Biochemist: The starting design is a nanobody against a carrier domain-containing protein, or possibly one domain of it.

The target sequence is MSEQPTRHQLSDWLREFIGVHLDVPAEEVALDLPLGSLGVDSATTLVLAADLTALLRREIRPAEIFEHPSIEKLAAHLTSPVTQEAAA

The nanobody sequence is QVQLQESGGGLVQAGGSLRLSCAASGSIANIYMTTWYRQAPGKQREWVATMFVSGKKLYASSVEGRFTLSRDNAKNTVYLQMNSLKPEDTAVYYCNLGKKLGTYWGQGTQVTVSS

Predicted complex (target, then binder):
């Protein structure tokens, strides 16, 4: 198995990504609010999907991000055994 | 346009050390993260480590404690110090820069660890 970030590492990664793209400190990025409520728009979601695809070595589509619309939900989804089984 | 140059790869015996460099030039504004990946022949690329502009560092578990990220802002260079190298660390190492408008890849530097 190739190395993958843990759930906590991915949560930290997402917080840093969103903070930079919204021009706010990562510590101000809420983990439990919908990304749209934080100000993440469709253009930023496309960049996020591409960066996650590179990081996780599987295609991450914008629809998958919208279905798990907070940092904590998305991180839990992307590191879950069901998601990892489907990627195999 | 941003330009990336990886360097520092080579042949080393197990237990040895190498320091990789990822030097950025050109349009270097707004780089928010630098990620190292590696790919061995016949294997999928795997994540190694990420440094964010904040200084936050993340490491894959297989390298944590052995590999260390550092940065020289005056040279726009991120370093990967690789200690206690093992044959399974043999791969082409790539750096990847994240900017707000996209990501950029270097051409890679070969690391070969002999037993």
């Amino acid at each position: 198995m190739s190395e993958q970030p843990t759930r906590h590492q991915l949560s930290d990664w997402l917080r840093e990504f969103i903070g930079v793209h919204l021009d706010v400190p990562a510590e101000e990025v809420a983990l439990d609010l919908p990304l749209g409520s934080l100000g993440v728009d469709s253009a930023t979601t496309l960049v996020l999907a591409a960066d996650l695809t590179a990081l996780l070595r599987r295609e991450i589509r914008p629809a998958e991000i919208f279905e798990h619309p907070s940092i904590e939900k998305l991180a839990a989804h992307l590191t879950s055994p069901v998601t990892q089984e489907a990627a195999a | 346009q941003v330009q990336l140059q990886e360097s520092g790869g080579g042949l080393v015996q197990a237990g040895g050390s190498l320091r990789l460099s990822c030097a950025a030039s050109g349009s270097i504004a707004n780089i928010y993260m630098t990620t190292w990946y590696r790919q061995a022949p016949g294997k999928q690329r795997e994540w190694v480590a990420t440094m964010f502009v904040s200084g936050k560092k993340l490491y894959a578990s297989s390298v944590e404690g052995r590999f260390t990220l550092s940065r020289d802002n005056a040279k726009n260079t991120v370093y990967l110090q690789m200690n206690s190298l093992k044959p399974e660390d043999t791969a082409v190492y790539y750096c990847n820069l994240g900017k707000k408008l996209g990501t950029y890849w270097g051409q890679g530097t070969q690391v070969t660890v002999s037993s």

How does it sit?

Structural biologist: None of these binders has been made or assayed, so every structure and outcome is a prediction. Numbering runs sequentially along each chain, without an antibody scheme.

The binder's CDR loops meet a largely helical surface. In CDR1, Tyr32 and Met33 cover the target's Trp13, Phe17, Val20, His21 and Asp51. CDR2 lies along the target helix from Gln9 to Glu16, and Lys100 of CDR3 rests farther along it. The framework also takes part: its Tyr37 meets the target's Ala54 and Leu55, and its Trp47 lies against the target's Gln4, Pro5, Gln9 and Leu55. Nearby framework residues hydrogen-bond to the target's Glu3, Ala54 and Arg57.

Each mutant is compared with its parent, the best design so far.

Biochemist: What does K99G do?

Structural biologist: Lys99, in the binder's CDR3, has no consistent contact with the target. The mutant is superior by the score and becomes the parent. Gly99 only grazes the target's Val47, so contacts don't explain the gain. Glycine may let the loop settle more comfortably.

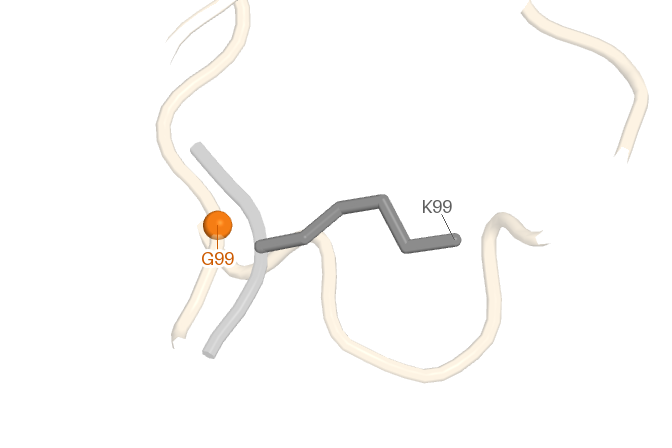
The K99G site, with the old side chain gray and the new residue orange; target residues, blue in close-ups, are too distant to appear here. In every panel, a dashed line is a polar contact in that particular model; only those that persist from model to model count as bonds in the text.

Biochemist: And K100L, next door?

Structural biologist: The binder's Lys100 leans against the target's Val20 and His21. By the score, leucine is far inferior, so lysine stays. The mutant cannot be placed reliably on the target, leaving its contacts unknown. Perhaps this spot needs a long, flexible chain with a charged tip, which branched, nonpolar leucine cannot supply.

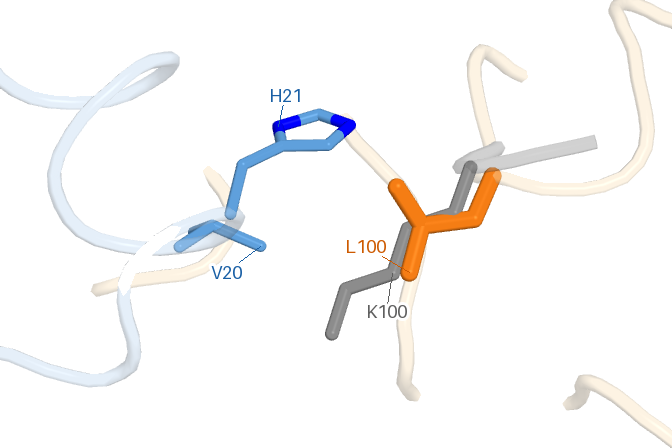
K100L overlaid on the parent's pose, with the target's Val20 and His21.

Biochemist: What about V53W in CDR2?

Structural biologist: The binder's Val53 just brushes the target's Val20. Tryptophan proves inferior by the score and is dropped. Despite its size, it finds no lasting contact with the target. The ring may be awkward for the loop to accommodate while offering nothing in return.

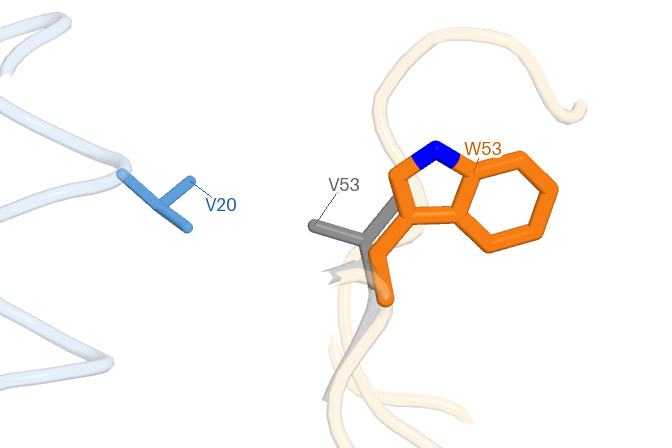
V53W beside the target's Val20.

Biochemist: How does L58I fare?

Structural biologist: Leu58 in CDR2 sits against the target's Gln9 and Trp13. This mutant is inferior by the score, and the parent stands. Ile58 keeps the Gln9 contact but loses Trp13. Packing also disappears between binder Met33 and target Asp51, and between binder Lys56 and target Glu16. Isoleucine branches closer to the backbone than leucine, so it probably has the wrong shape to reach the ring, despite having the same atoms.

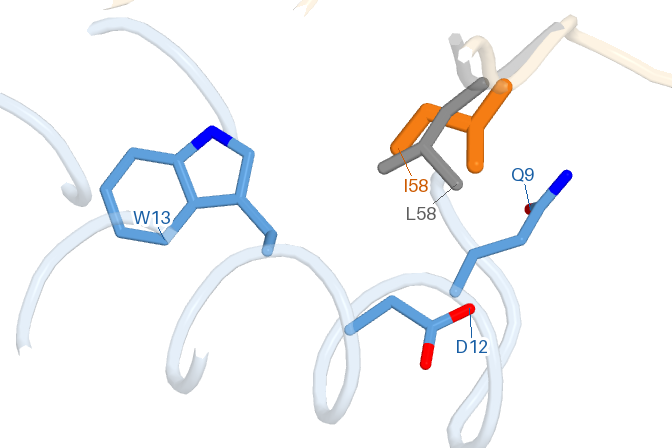
L58I with the target's Gln9, Asp12 and Trp13.

Biochemist: Back at binder position 53, what happens with V53S?

Structural biologist: Here the valine, with its faint touch on the target's Val20, gives way to a small polar residue. The score is essentially unchanged, and valine is retained. Serine skims Val20 just as lightly. Taken with the tryptophan result, this suggests that modest size matters more here than hydrophobicity.

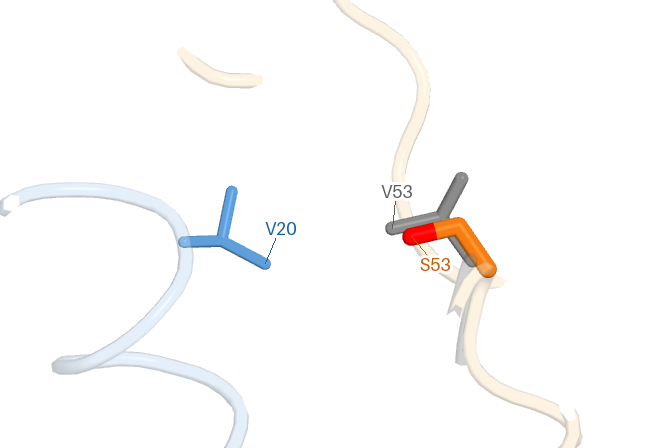
V53S near the target's Val20.

Biochemist: And G99D?

Structural biologist: The parent's Gly99 is only marginally in touch with the target's Val47. Aspartate comes out about level, so glycine carries on. Asp99 has the same marginal contact. Some framework contacts shift around the target's Ser2 and Glu3, bringing the binder's Glu46 near the like charge of Glu3, with no evident net effect. Since aspartate serves too, the earlier gain may owe more to removing lysine than to glycine's flexibility.

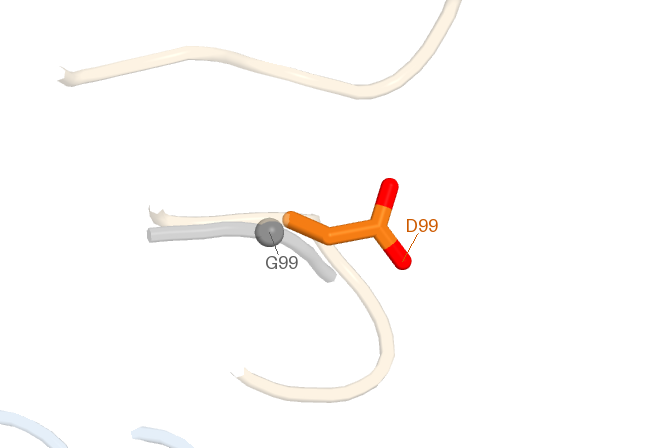
The G99D site, with no target residue near enough to show.

Biochemist: What comes of T103S?

Structural biologist: Thr103 in CDR3 makes glancing contact with the target's Asp51. Serine is superior by the score, so the parent now carries both K99G and T103S. Ser103 meets Asp51 just as faintly, and the contacts offer no explanation. Shedding a methyl group while keeping the hydroxyl might ease the loop's conformation.

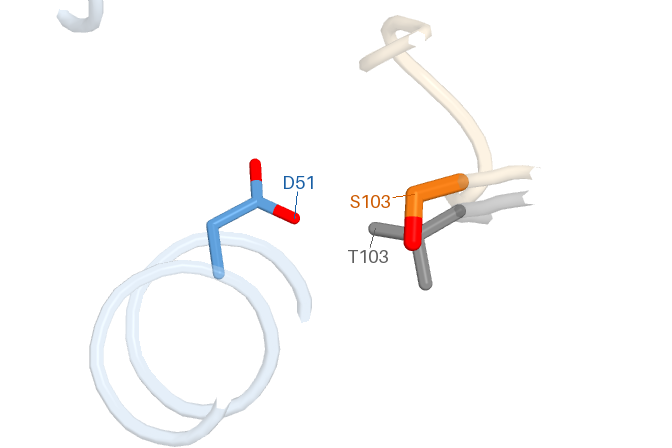
T103S next to the target's Asp51.

Biochemist: Moving to CDR1, what does Y32E do?

Structural biologist: The binder's Tyr32 nestles against the target's Phe17, Val20 and His21 and hydrogen-bonds to its Asp51. The mutant is inferior by a wide margin on the score and is set aside. Of those partners, Glu32 keeps only Val20. Neighbouring packing rearranges, the binder's Lys56 loses its salt bridge to the target's Asp12, and its Lys100 slips off Val20. A likely problem is the negative charge placed in a largely nonpolar patch, close to the acidic Asp51.

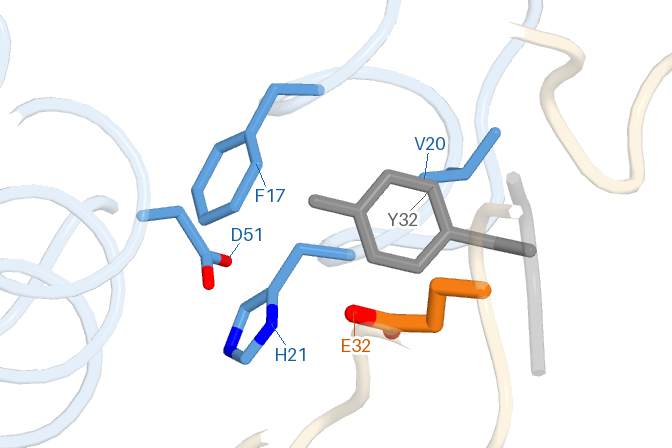
Y32E among the target's Phe17, Val20, His21 and Asp51.

Biochemist: And Y32L?

Structural biologist: It replaces the same tyrosine, with its ring contacts and its hydrogen bond to the target's Asp51. The score hardly separates mutant from parent, and tyrosine stays. Leu32 holds on to the target's Val20 and His21, while the binder's Met33 and Phe52 take up target Phe17 and its Thr50 reaches target Trp13.

The binder's Lys56 and Lys100 lose the same contacts as with glutamate, so those losses alone are unlikely to explain that result. Position 32 seems to need hydrophobic bulk more than it needs the hydrogen bond.

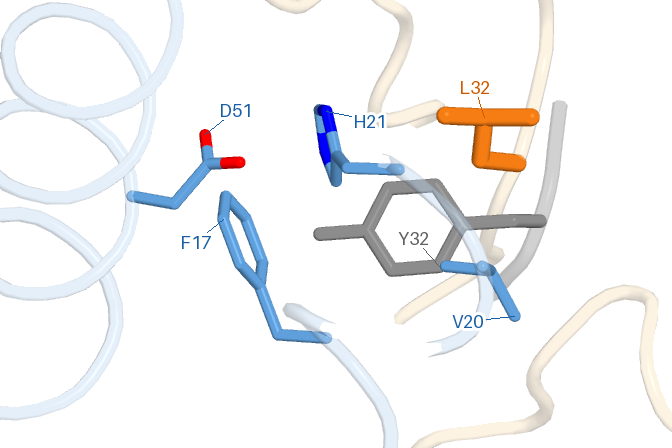
Y32L with the target's Phe17, Val20, His21 and Asp51.

Biochemist: What about F52K?

Structural biologist: Phe52 in CDR2 lies against the target's Trp13 and Glu16. Lysine is greatly inferior by the score and is not kept. No dependable binding arrangement emerges for it. One might expect lysine to pair with Glu16, but losing a flat, nonpolar face beside Trp13 probably costs more than any such pairing could return.

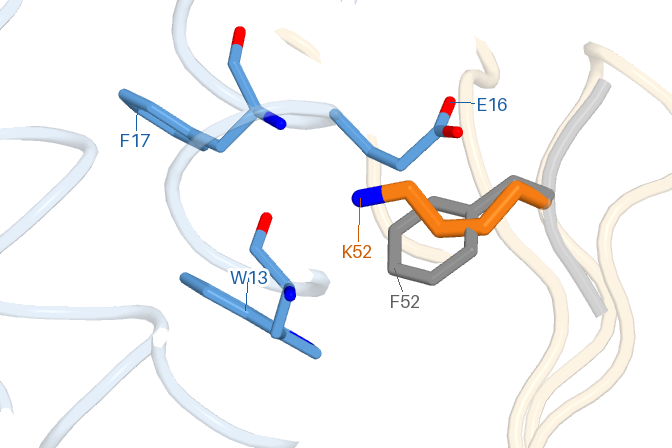
F52K superimposed on the parent's pose, with the target's Trp13, Glu16 and Phe17.

Biochemist: How does M33T turn out?

Structural biologist: Met33 in CDR1 touches both Trp13 and Asp51 of the target. By the score the substitution is far inferior, so methionine remains. Thr33 makes no persistent contact with the target. It is presumably too short to fill the space that methionine's long, pliable side chain occupies.

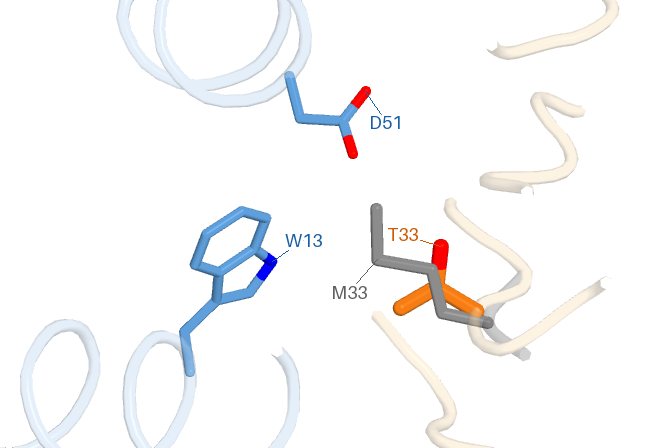
M33T with the target's Trp13 and Asp51.

Biochemist: What happens with K100R?

Structural biologist: This is again the CDR3 lysine that rests on the target's Val20 and His21. Arginine scores about the same, leaving the parent as it is. It preserves both contacts and adds a hydrogen bond to the Val20 backbone, another from its own backbone to His21, and a salt bridge with the target's Asp23.

Extra polar contacts need not improve predicted binding, perhaps because they replace similar interactions with water. Set beside leucine, the result fits a preference for a long, positively charged side chain.

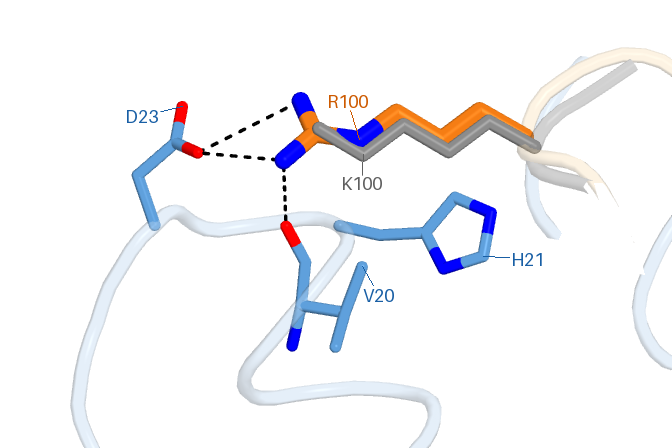
K100R alongside the target's Val20, His21 and Asp23.

Biochemist: And F52Y?

Structural biologist: That adds a hydroxyl to the binder ring that meets the target's Trp13 and Glu16. The mutant is drastically inferior by the score, and phenylalanine is kept. Its position on the target is too uncertain to read contacts from. The hydroxyl may lack room, or be buried without a partner. Both substitutions here introduce a polar tip, which suggests a snug, nonpolar site.

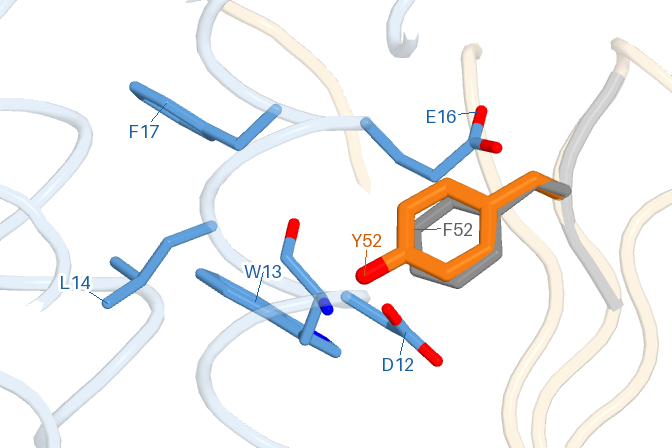
F52Y laid over the parent's pose, with the target's Asp12, Trp13, Leu14, Glu16 and Phe17.

Biochemist: What does Y59I do?

Structural biologist: Tyr59, at the end of CDR2, hydrogen-bonds through its backbone to the target's Gln9. Isoleucine is on a par with it by the score and is not adopted. The backbone bond survives, as one might expect when the side chain takes no part in it. A hydrogen bond from the binder's Ser61 to the target's Glu3 is lost without apparent cost.

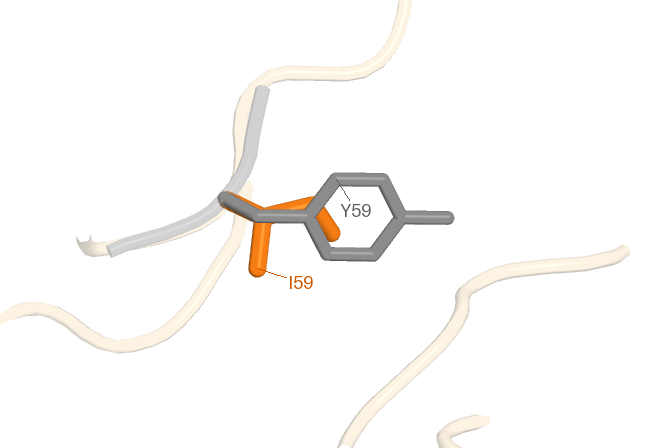
The Y59I site, with no target residue within drawing range.

Biochemist: And Y59L?

Structural biologist: The parent still has tyrosine there, with its main-chain bond to the target's Gln9. The result is another near tie, so the parent is unchanged. Leu59 makes the same bond, supporting the idea that the backbone matters here and the aromatic ring is dispensable.

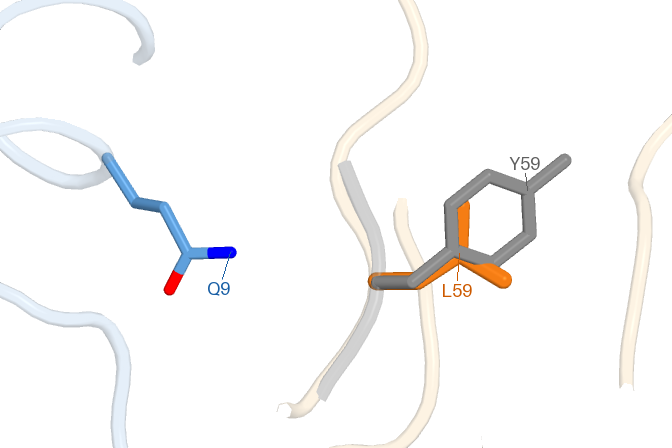
Y59L beside the target's Gln9.

Biochemist: How about S54N?

Structural biologist: Ser54 in CDR2 forms a hydrogen bond with the target's Glu16. Judged by the score, asparagine is far inferior, and serine stays. Asn54 still hydrogen-bonds to Glu16, so the contacts don't account for the drop. The larger amide may crowd the site or strain the turn.

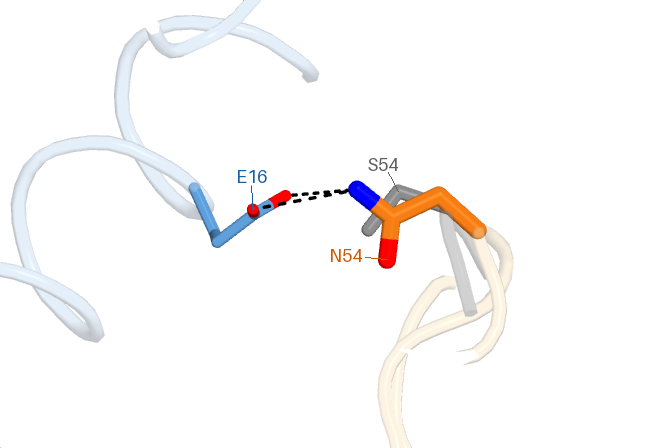
S54N with the target's Glu16.

Biochemist: Which design is best overall?

Structural biologist: The one carrying K99G and T103S, which is far superior to the starting design by the score. Its interface is confidently predicted and retains the original contacts. Small additions include binder Lys43 against target Met1 and a backbone hydrogen bond from binder Arg45 to target Arg57.

Its sequence is QVQLQESGGGLVQAGGSLRLSCAASGSIANIYMTTWYRQAPGKQREWVATMFVSGKKLYASSVEGRFTLSRDNAKNTVYLQMNSLKPEDTAVYYCNLGGKLGSYWGQGTQVTVSS

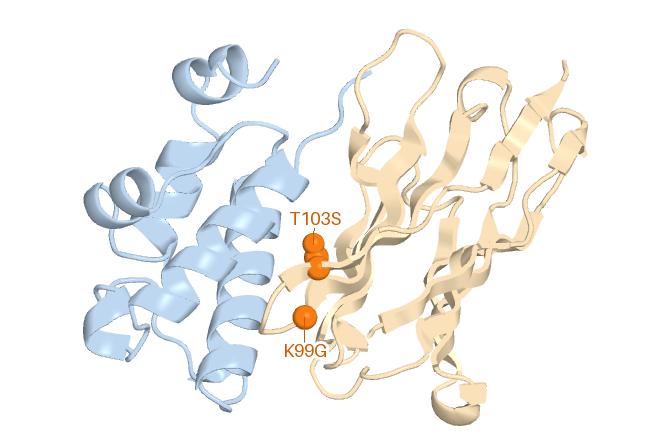
The whole final complex, with the target pale blue, the binder pale orange, and the K99G and T103S sites as orange spheres.

Biochemist: So what does this target want from a binder?

Structural biologist: The predictions favor closely fitted nonpolar side chains around the target's Trp13, namely the binder's Met33, Phe52 and Leu58. Over the target's Val20 and His21, they favor tyrosine or leucine at binder position 32 and lysine or arginine at 100. The binder's Ser54 is preferred opposite the target's Glu16. The framework's Tyr37 and Trp47 extend the modelled interface, though no substitution probes them.

At the binder's margins, the predictions prefer glycine or aspartate to lysine at 99, and serine to threonine at 103. Position 53 accepts valine or serine, and 59 accepts either leucine or isoleucine in place of tyrosine.

They argue against giving the binder a negative charge at 32, a short side chain at 33, a polar tip at 52, a bulky ring at 53, asparagine at 54, early branching at 58 or leucine at 100. Near the target's Trp13 and Glu16, even conservative substitutions are predicted to weaken binding.